The starting design is a 70-residue helical minibinder set against a cystatin domain-containing protein from Paramecium.

Target sequence: MNITIIVLITILLIAQGKRHIIENKMHKKQQLEGGISWESPESFHNDEDYQKAIEKARHEFHQVCHLSVDITWVRVDKVGFQIVAGVMWWLEVELSDDKVYEMKVYQELEGTFKLVECSK

Starting binder sequence: PERELRRIIDEAVEAVRKVRRGGFSEELERQKILHAFERFEYKYKEYAKKNGAGDELFILAAREVARQLA

The predicted pose of the binder on its target:
């Protein structure tokens, strides 16, 4: 079934006030909203929002991760996409200290980006 | 005000079309289309607050998005 058709039906049903039918068909929504869709960075190469998330993380990671400015960005290994009220970008990032960091960039519905978490 | 609503509709349609063209996995495509819908609703609510619009106009706007994507 075409996923675009499902979204169109969902929009129409919500607009007509048939929310209970949508909730039954979107019963998996609770599981999917909590799930992270992990992909390689190549899957997002043309994604403007991904590029903004990366730019934000590159500008803020020294402060948020409490790292010396001598530590540099090497590469992103994996990208997670998670629907929240907006998007949570989960980034597995290699830095020049030979460690992999998990960084979370929150993309708000109004379009602002913030690096909200960094852990080893 | 009618031009602003038209832009909100057009933006939502283009967002979904970009996702369709993106070559994403089926699950990721679904997630990205859901995000486009959430953003459409958010933009409409801001428009409605500013212009005193109600749910009836939202229904019409959502139907137009659906019509253009059919």
């Amino acid at each position: 079934m075409n996923i675009t058709i499902i979204v169109l039906i969902t929009i129409l049903l919500i607009a007509q006030g048939k929310r209970h039918i949508i909730e039954n068909k979107m019963h998996k929504k609770q599981q999917l909203e909590g799930g992270i869709s992990w992909e390689s960075p190549e899957s997002f190469h043309n994604d403007e929002d991904y590029q903004k998330a990366i730019e934000k993380a590159r500008h803020e990671f020294h402060q948020v991760c409490h790292l010396s400015v001598d530590i540099t960005w090497v590469r992103v290994d994996k990208v997670g996409f998670q629907i929240v009220a907006g998007v949570m970008w989960w980034l597995e990032v290699e830095l020049s200290d030979d460690k992999v960091y998990e960084m979370k960039v929150y993309q708000e519905l109004e379009g602002t980006f913030k690096l909200v978490e960094c852990s080893k | 005000p009618e031009r602003e609503l038209r832009r909100i509709i057009d933006e939502a349609v283009e967002a979904v079309r970009k996702v369709r063209r993106g070559g994403f996995s089926e699950e990721l495509e679904r997630q990205k289309i859901l995000h486009a819908f959430e953003r459409f609703e958010y933009k409409y609510k801001e428009y409605a607050k500013k212009n005193g619009a109600g749910d009836e106009l939202f229904i019409l706007a959502a139907r137009e998005v659906a019509r253009q994507l059919a």

Every structure and outcome here reflects how a prediction model sees the interface, and none was measured in a laboratory.

The binder sits mainly on its second helix. Its L28, Q31 and K32 gather around target F81, and K32 also forms a salt bridge with target D47. Further along, binder H35 lies against target G86 and V87, binder F37 against target I11, and binder Y42 against target L109 and E110. Hydrogen bonds join binder S25 to target E39 and binder R39 to the backbone of target L109. Each variant changes the binder and is compared with the reference, the best design so far.

Q: What does H35->F + V65->I do? H35 rests on target G86 and V87, while V65, in helix 3, grazes target I11.

A: By the model, binding is about as likely as before, so the reference stays. The pose shifts, F35 keeps the histidine's partners and adds target Q107, and I65 has no lasting contact. One flat ring can apparently stand in for another here.

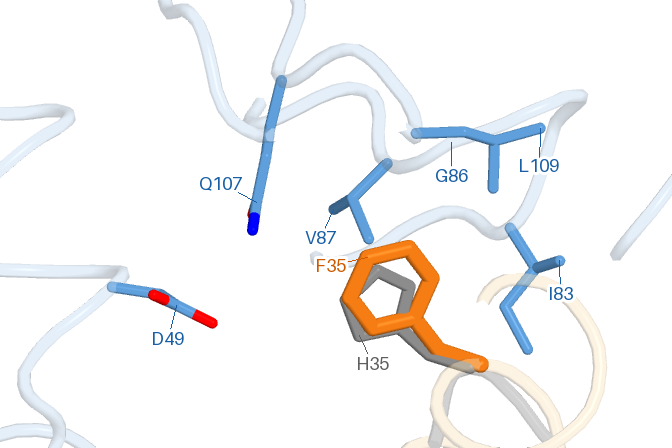
H35->F beside target G86, V87 and Q107, with the old side chain gray, the new one orange and target residues blue. Throughout, dashed lines are the polar contacts of just the one model drawn; only those that persist from model to model count as bonds in the text.

Q: How does R30->G + H35->M fare? Both lie in helix 2, where R30 has no regular target partner and H35 meets target G86 and V87.

A: The model finds this variant less likely to bind and cannot place it reliably. Glycine may loosen the helix, and methionine may fit less well than a ring, but the two effects cannot be separated.

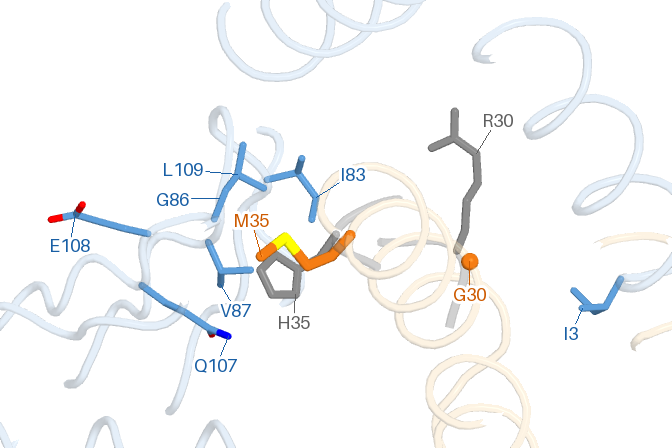
R30->G + H35->M, shown with target I83, G86 and V87.

Q: Neither E26 nor R30, early in binder helix 2, holds a contact with the target. What follows from E26->K + R30->M?

A: The predicted chance of binding hardly moves, and the changes are not kept. Neither new side chain engages the target, which probably explains why even a charge reversal is tolerated.

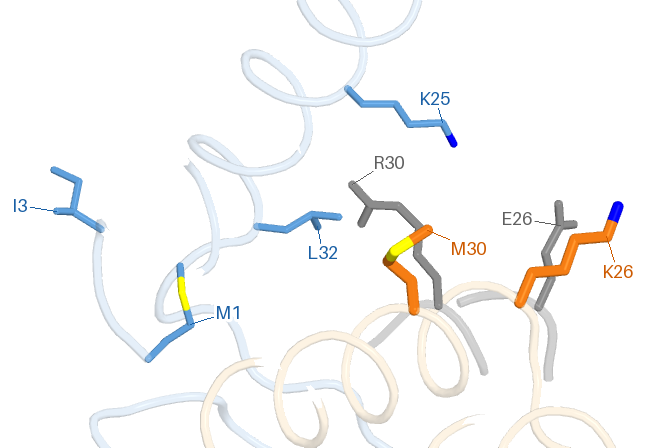
E26->K + R30->M, with target M1, I3, K25 and L32.

Q: What about E27->Q + Y42->K, at opposite ends of the binding face? E27 brushes target S37, and Y42 covers target L109 and E110.

A: Binding becomes much less likely in the model, and no dependable pose emerges. Lysine could in principle pair with target E110, but it lacks the broad ring that lay on this loop. That loss is a plausible cause, though Q27 may contribute.

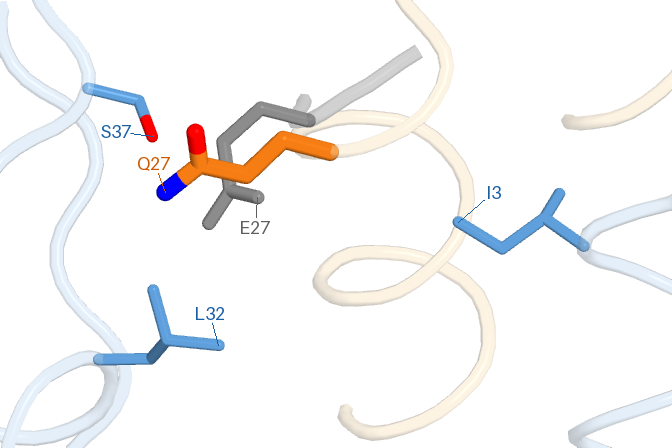
E27->Q overlaid on the reference pose, near target L32 and S37.

Q: Binder K32 lies along target F44 and F81 and pairs with target D47, while A62 in helix 3 just reaches target I11. How does K32->T + A62->W compare?

A: This variant is far less likely to bind, by the model, and its placement is uncertain. Threonine has neither lysine's reach nor its charge, so the salt bridge is presumably lost. The bulky tryptophan might also crowd the target helix.

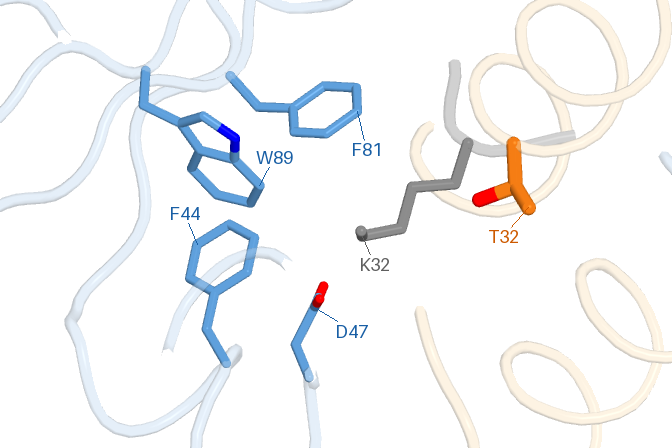
K32->T laid onto the reference pose, with target F44, D47 and F81.

Q: What happens with L28->R + Y42->N? L28 nestles among target E39, F44 and F81, and Y42 leans on target L109 and E110.

A: The modelled likelihood of binding drops sharply, with no trustworthy pose. Arginine brings charge to a largely aromatic patch, and asparagine offers the target loop much less surface than tyrosine. Either could account for the drop.

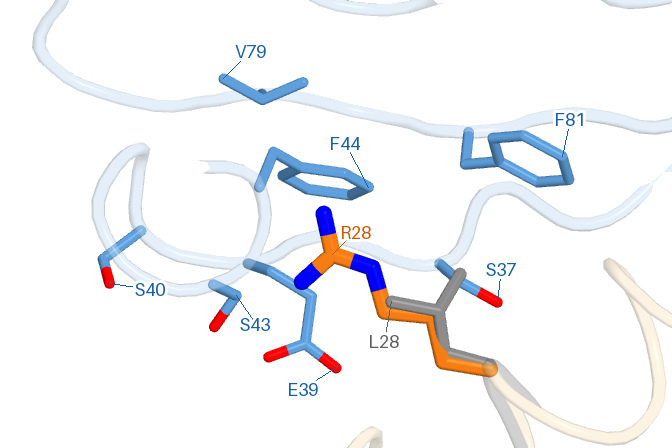
L28->R superimposed on the reference pose, among target E39, F44 and F81.

Q: In the loop before helix 2, binder F24 skims target S43 and D47, while the binder's terminal A70 has no fixed partner. What does F24->Y + A70->Q bring?

A: The model rates it much more likely to bind, and it becomes the reference. The pose shifts, and Y24 forms a hydrogen bond with target D47 while Q70 stays free. The added hydroxyl probably gives the acidic loop residue a partner that phenylalanine could not, although neither change is tested alone.

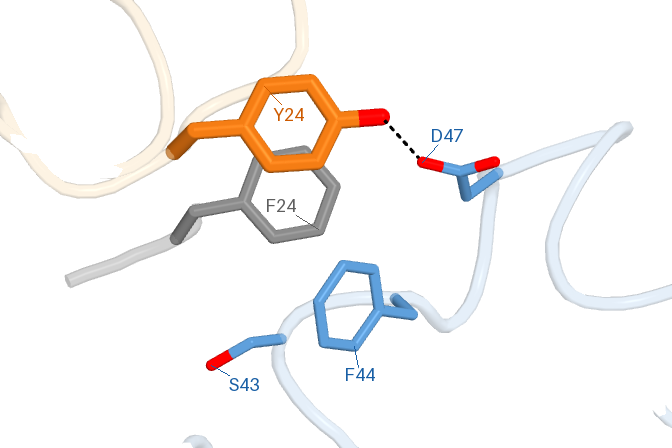
F24->Y beside target S43, F44 and D47.

Q: Binder H35 now contacts target I83, G86 and V87, and nearby binder E38 lightly touches target I83, V84, G86 and L109. What is the effect of H35->M + E38->Y?

A: It is less likely to bind, according to the model. In a shifted pose, M35 trades target I83 for L109, while Y38 lies against target L8, E33 and I83 and hydrogen bonds to that glutamate. The large tyrosine may earn these contacts by displacing the helix, or losing the histidine ring may be the cost.

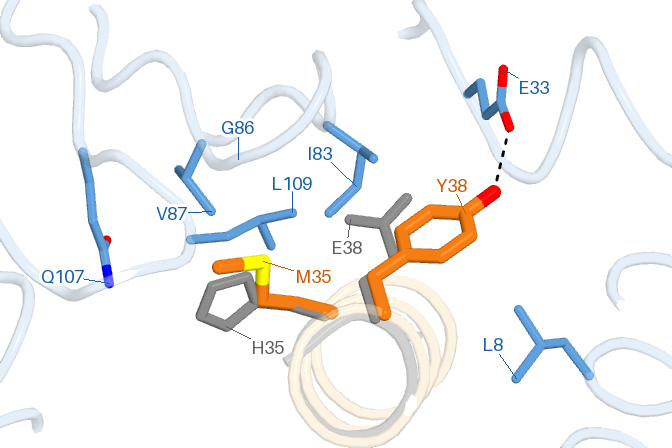
H35->M + E38->Y, with target L8, E33, I83, V87 and L109.

Q: How does Y24->F + H35->F turn out? Y24 hydrogen bonds to target D47, and H35 sits on target I83, G86 and V87.

A: Predicted binding is less likely. The pose moves, F24 merely rests against target D47, and F35 meets target G86, V87 and Q107. Since phenylalanine at 35 was tolerated earlier, the missing hydroxyl at 24 is the likelier cause.

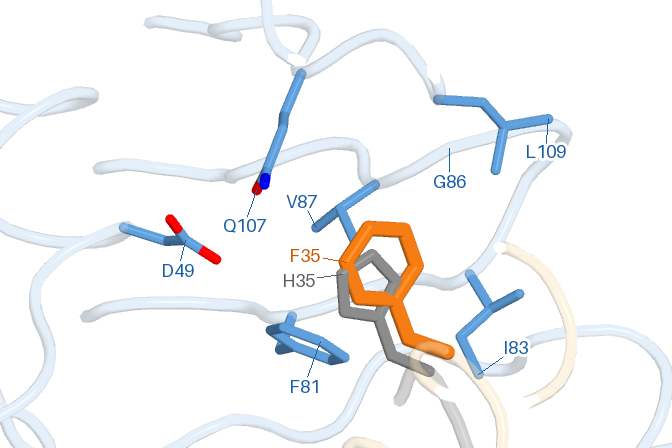
H35->F, shown with target I83, G86, V87 and Q107.

Q: And R20->S + H35->L? R20, in helix 1, grazes target Q16, while H35 spans target I83, G86 and V87.

A: By the model, this pair makes binding far less likely. The binder shifts, S20 makes no lasting contact, and L35 retains only target V87. Branched leucine may lie less well than a flat ring against the target's glycine loop, though the loss of R20 could also matter.

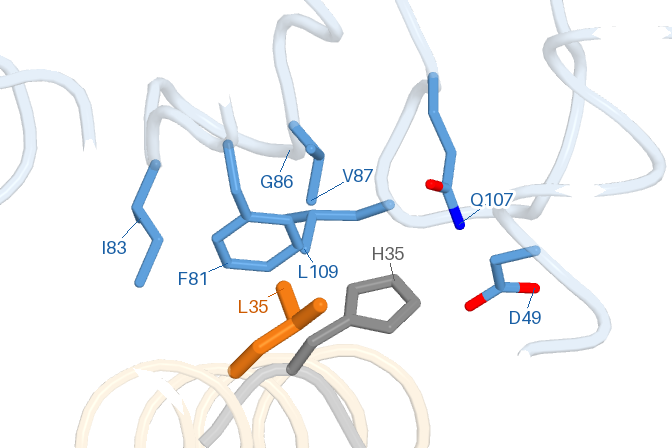
H35->L beside target I83, G86 and V87.

Q: Binder loop residue S25 hydrogen bonds to target E39, and K45 in helix 2 brushes target M1. What comes of S25->N + K45->F?

A: The model sees binding as about equally likely, and the reference stands. N25 keeps the hydrogen bond and F45 remains at the fringe of target M1, suggesting that either small polar side chain can serve at 25.

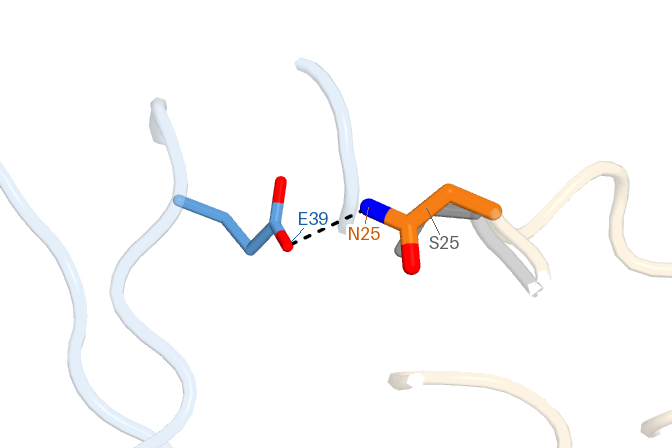
S25->N with target E39.

Q: In helix 2, binder Q31 leans on target F81, and binder I33 has no consistent partner. How does Q31->L + I33->T fare?

A: This variant is more likely to bind, by the model, and takes over as the reference. L31 reaches target L32, F81 and I83, while T33 makes no steady contact. Leucine seems to suit this hydrophobic patch better than a polar amide, though a contribution from T33 cannot be excluded.

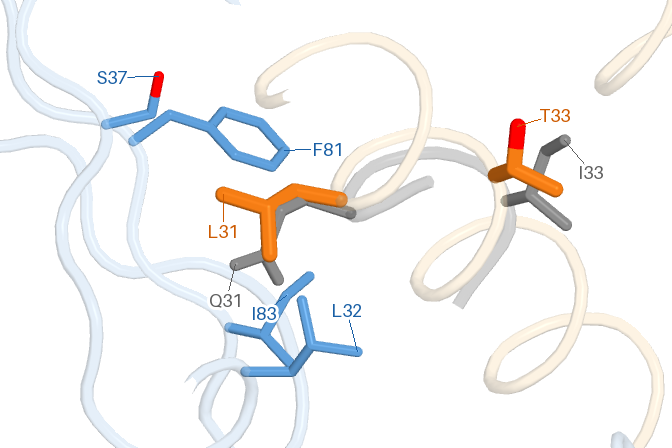
Q31->L + I33->T, with target L32, F81 and I83.

Q: What does L31->I + R63->M do? L31 spans target L32, F81 and I83, while R63 in helix 3 does not engage the target.

A: The computed likelihood of binding falls. I31 keeps target F81 and I83 but misses L32, and M63 stays free. As the pose shifts, binder E38 loses target I5 and binder A66 loses target L12. Isoleucine branches closer to the backbone, so shape may matter at 31 as well as hydrophobicity.

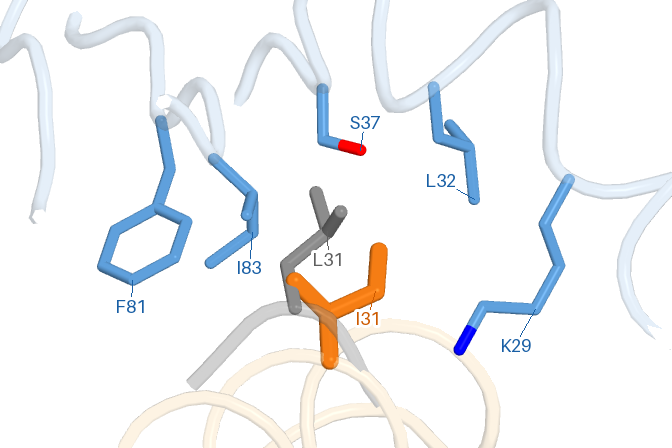
L31->I beside target L32, F81 and I83.

Q: Binder E27 only skims target S37, and binder R63 has no regular contact. What should be expected of E27->M + R63->Y?

A: The model judges binding much less likely and settles on no reliable pose. The sparse contacts at these positions do not explain the result.

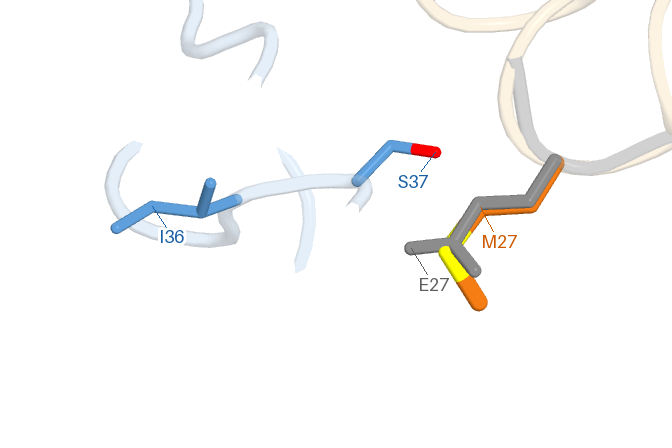
E27->M overlaid on the reference pose, with target I36 and S37.

Q: How does E38->S + Y42->R compare? E38 currently rests on target I5, and Y42 on target L109 and E110.

A: It is less likely to bind in the model's view. S38 only grazes target L109, while R42 lies on that leucine and forms a salt bridge with target E110. The shifted pose brings binder R20 to target Q16 and pairs binder E29 with target K18, but it also separates binder L31 from target L32 and puts binder E46 near the like-charged target E110. The new salt bridges apparently fail to repay the lost packing and added repulsion.

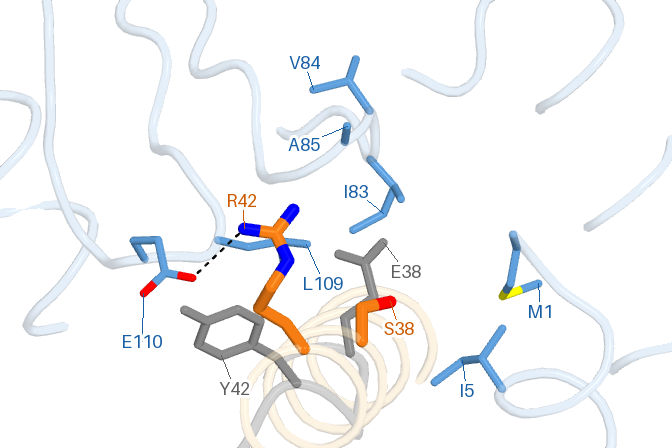
E38->S + Y42->R, with target I5, L109 and E110.

Q: Midway along helix 2, binder F37 now presses on target L8 and L12, and binder E38 on target I5. What happens with F37->L + E38->Q?

A: Binding is more likely, by the model, and both changes pass into the reference. L37 keeps the same partners on the target helix, and Q38 hydrogen bonds to the backbone of target V84. An amide can donate a hydrogen bond where a carboxylate cannot, which may explain the gain, although the smaller leucine could also fit better.

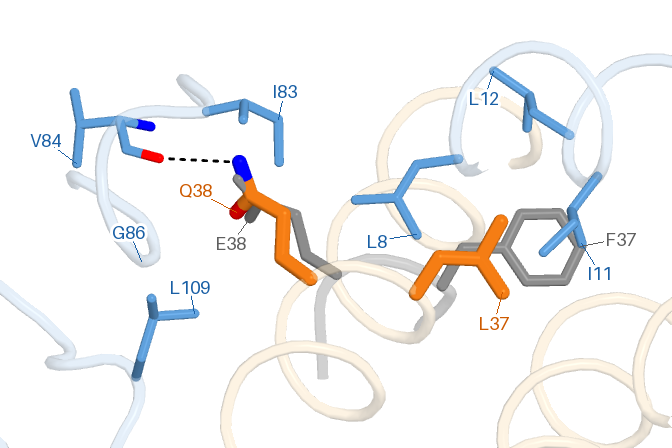
F37->L + E38->Q, with target L8, L12 and V84.

Q: Binder K18 in helix 1 forms a salt bridge with target E48, and F58 in helix 3 rests on target T4. What follows from K18->R + F58->Q?

A: The model finds it no more or less likely to bind, so it is not kept. Q58 still meets target T4, but R18 makes no salt bridge and binder E41 loses target T4. Those lost contacts appear dispensable.

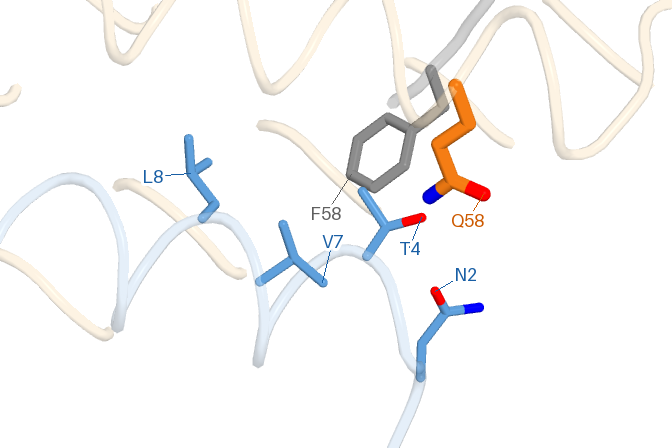
F58->Q near target T4, V7 and L8.

Q: What is the effect of E27->L + L31->F? E27 brushes target S37, and L31 lies against target L32, F81 and I83.

A: By the model, the variant is less likely to bind. L27 settles against target S37, and F31 keeps target F81 and I83 while exchanging L32 for G35, I36 and S37. The ring may be too large for leucine's place, or removing the glutamate may carry a cost the contacts do not show.

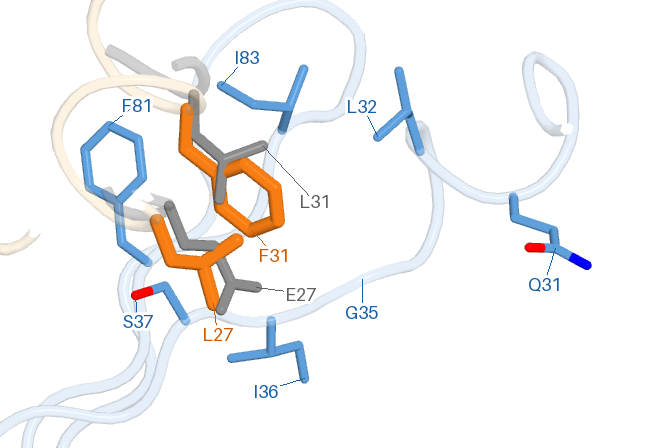
E27->L + L31->F, with target L32, I36, S37, F81 and I83.

The best design overall carries F24->Y + Q31->L + I33->T + F37->L + E38->Q + A70->Q. The model places it with confidence and finds it much more likely to bind than the start.

Final binder sequence: PERELRRIIDEAVEAVRKVRRGGYSEELERLKTLHALQRFEYKYKEYAKKNGAGDELFILAAREVARQLQ

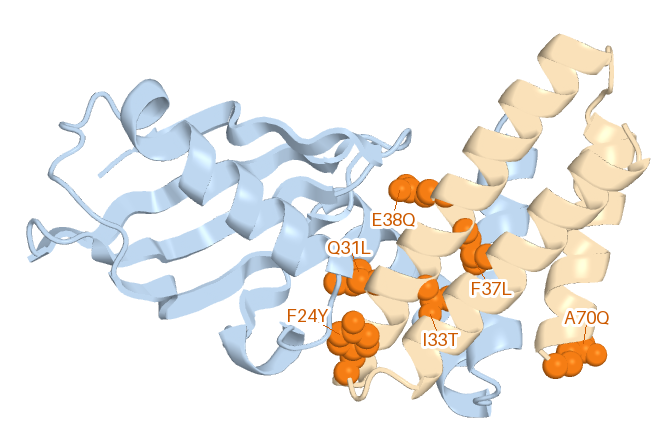
The whole final complex, with the target pale blue, the binder pale orange and side chains that differ from the start as orange spheres.

Against this target, the predictions favor a helix with fitted hydrophobic side chains and well-placed polar partners. Binder L28 and L31 cover the patch formed by target L32, F44, F81 and I83, helped by binder L34. Binder T33, L37 and F40 meet the target helix bearing L8 and L12. Target D47 takes a hydroxyl from binder Y24 and a positive charge from binder K32, while binder Q38 and R39 hydrogen bond to the target backbone at V84 and L109. Flat rings seem best at binder 35, against target G86 and V87, and at binder 42, against target L109 and E110.

Because the changes come in pairs, what to avoid is an inference. The predictions disfavor variants with arginine at binder 28, isoleucine or phenylalanine in place of L31, a short neutral residue at 32, or no ring at 35 or 42. Every variant replacing binder E27 also fares worse, despite its slight contact. Binder positions 18, 25, 26, 45, 58 and 65 appear more forgiving, and extra contacts alone do not make predicted binding more likely.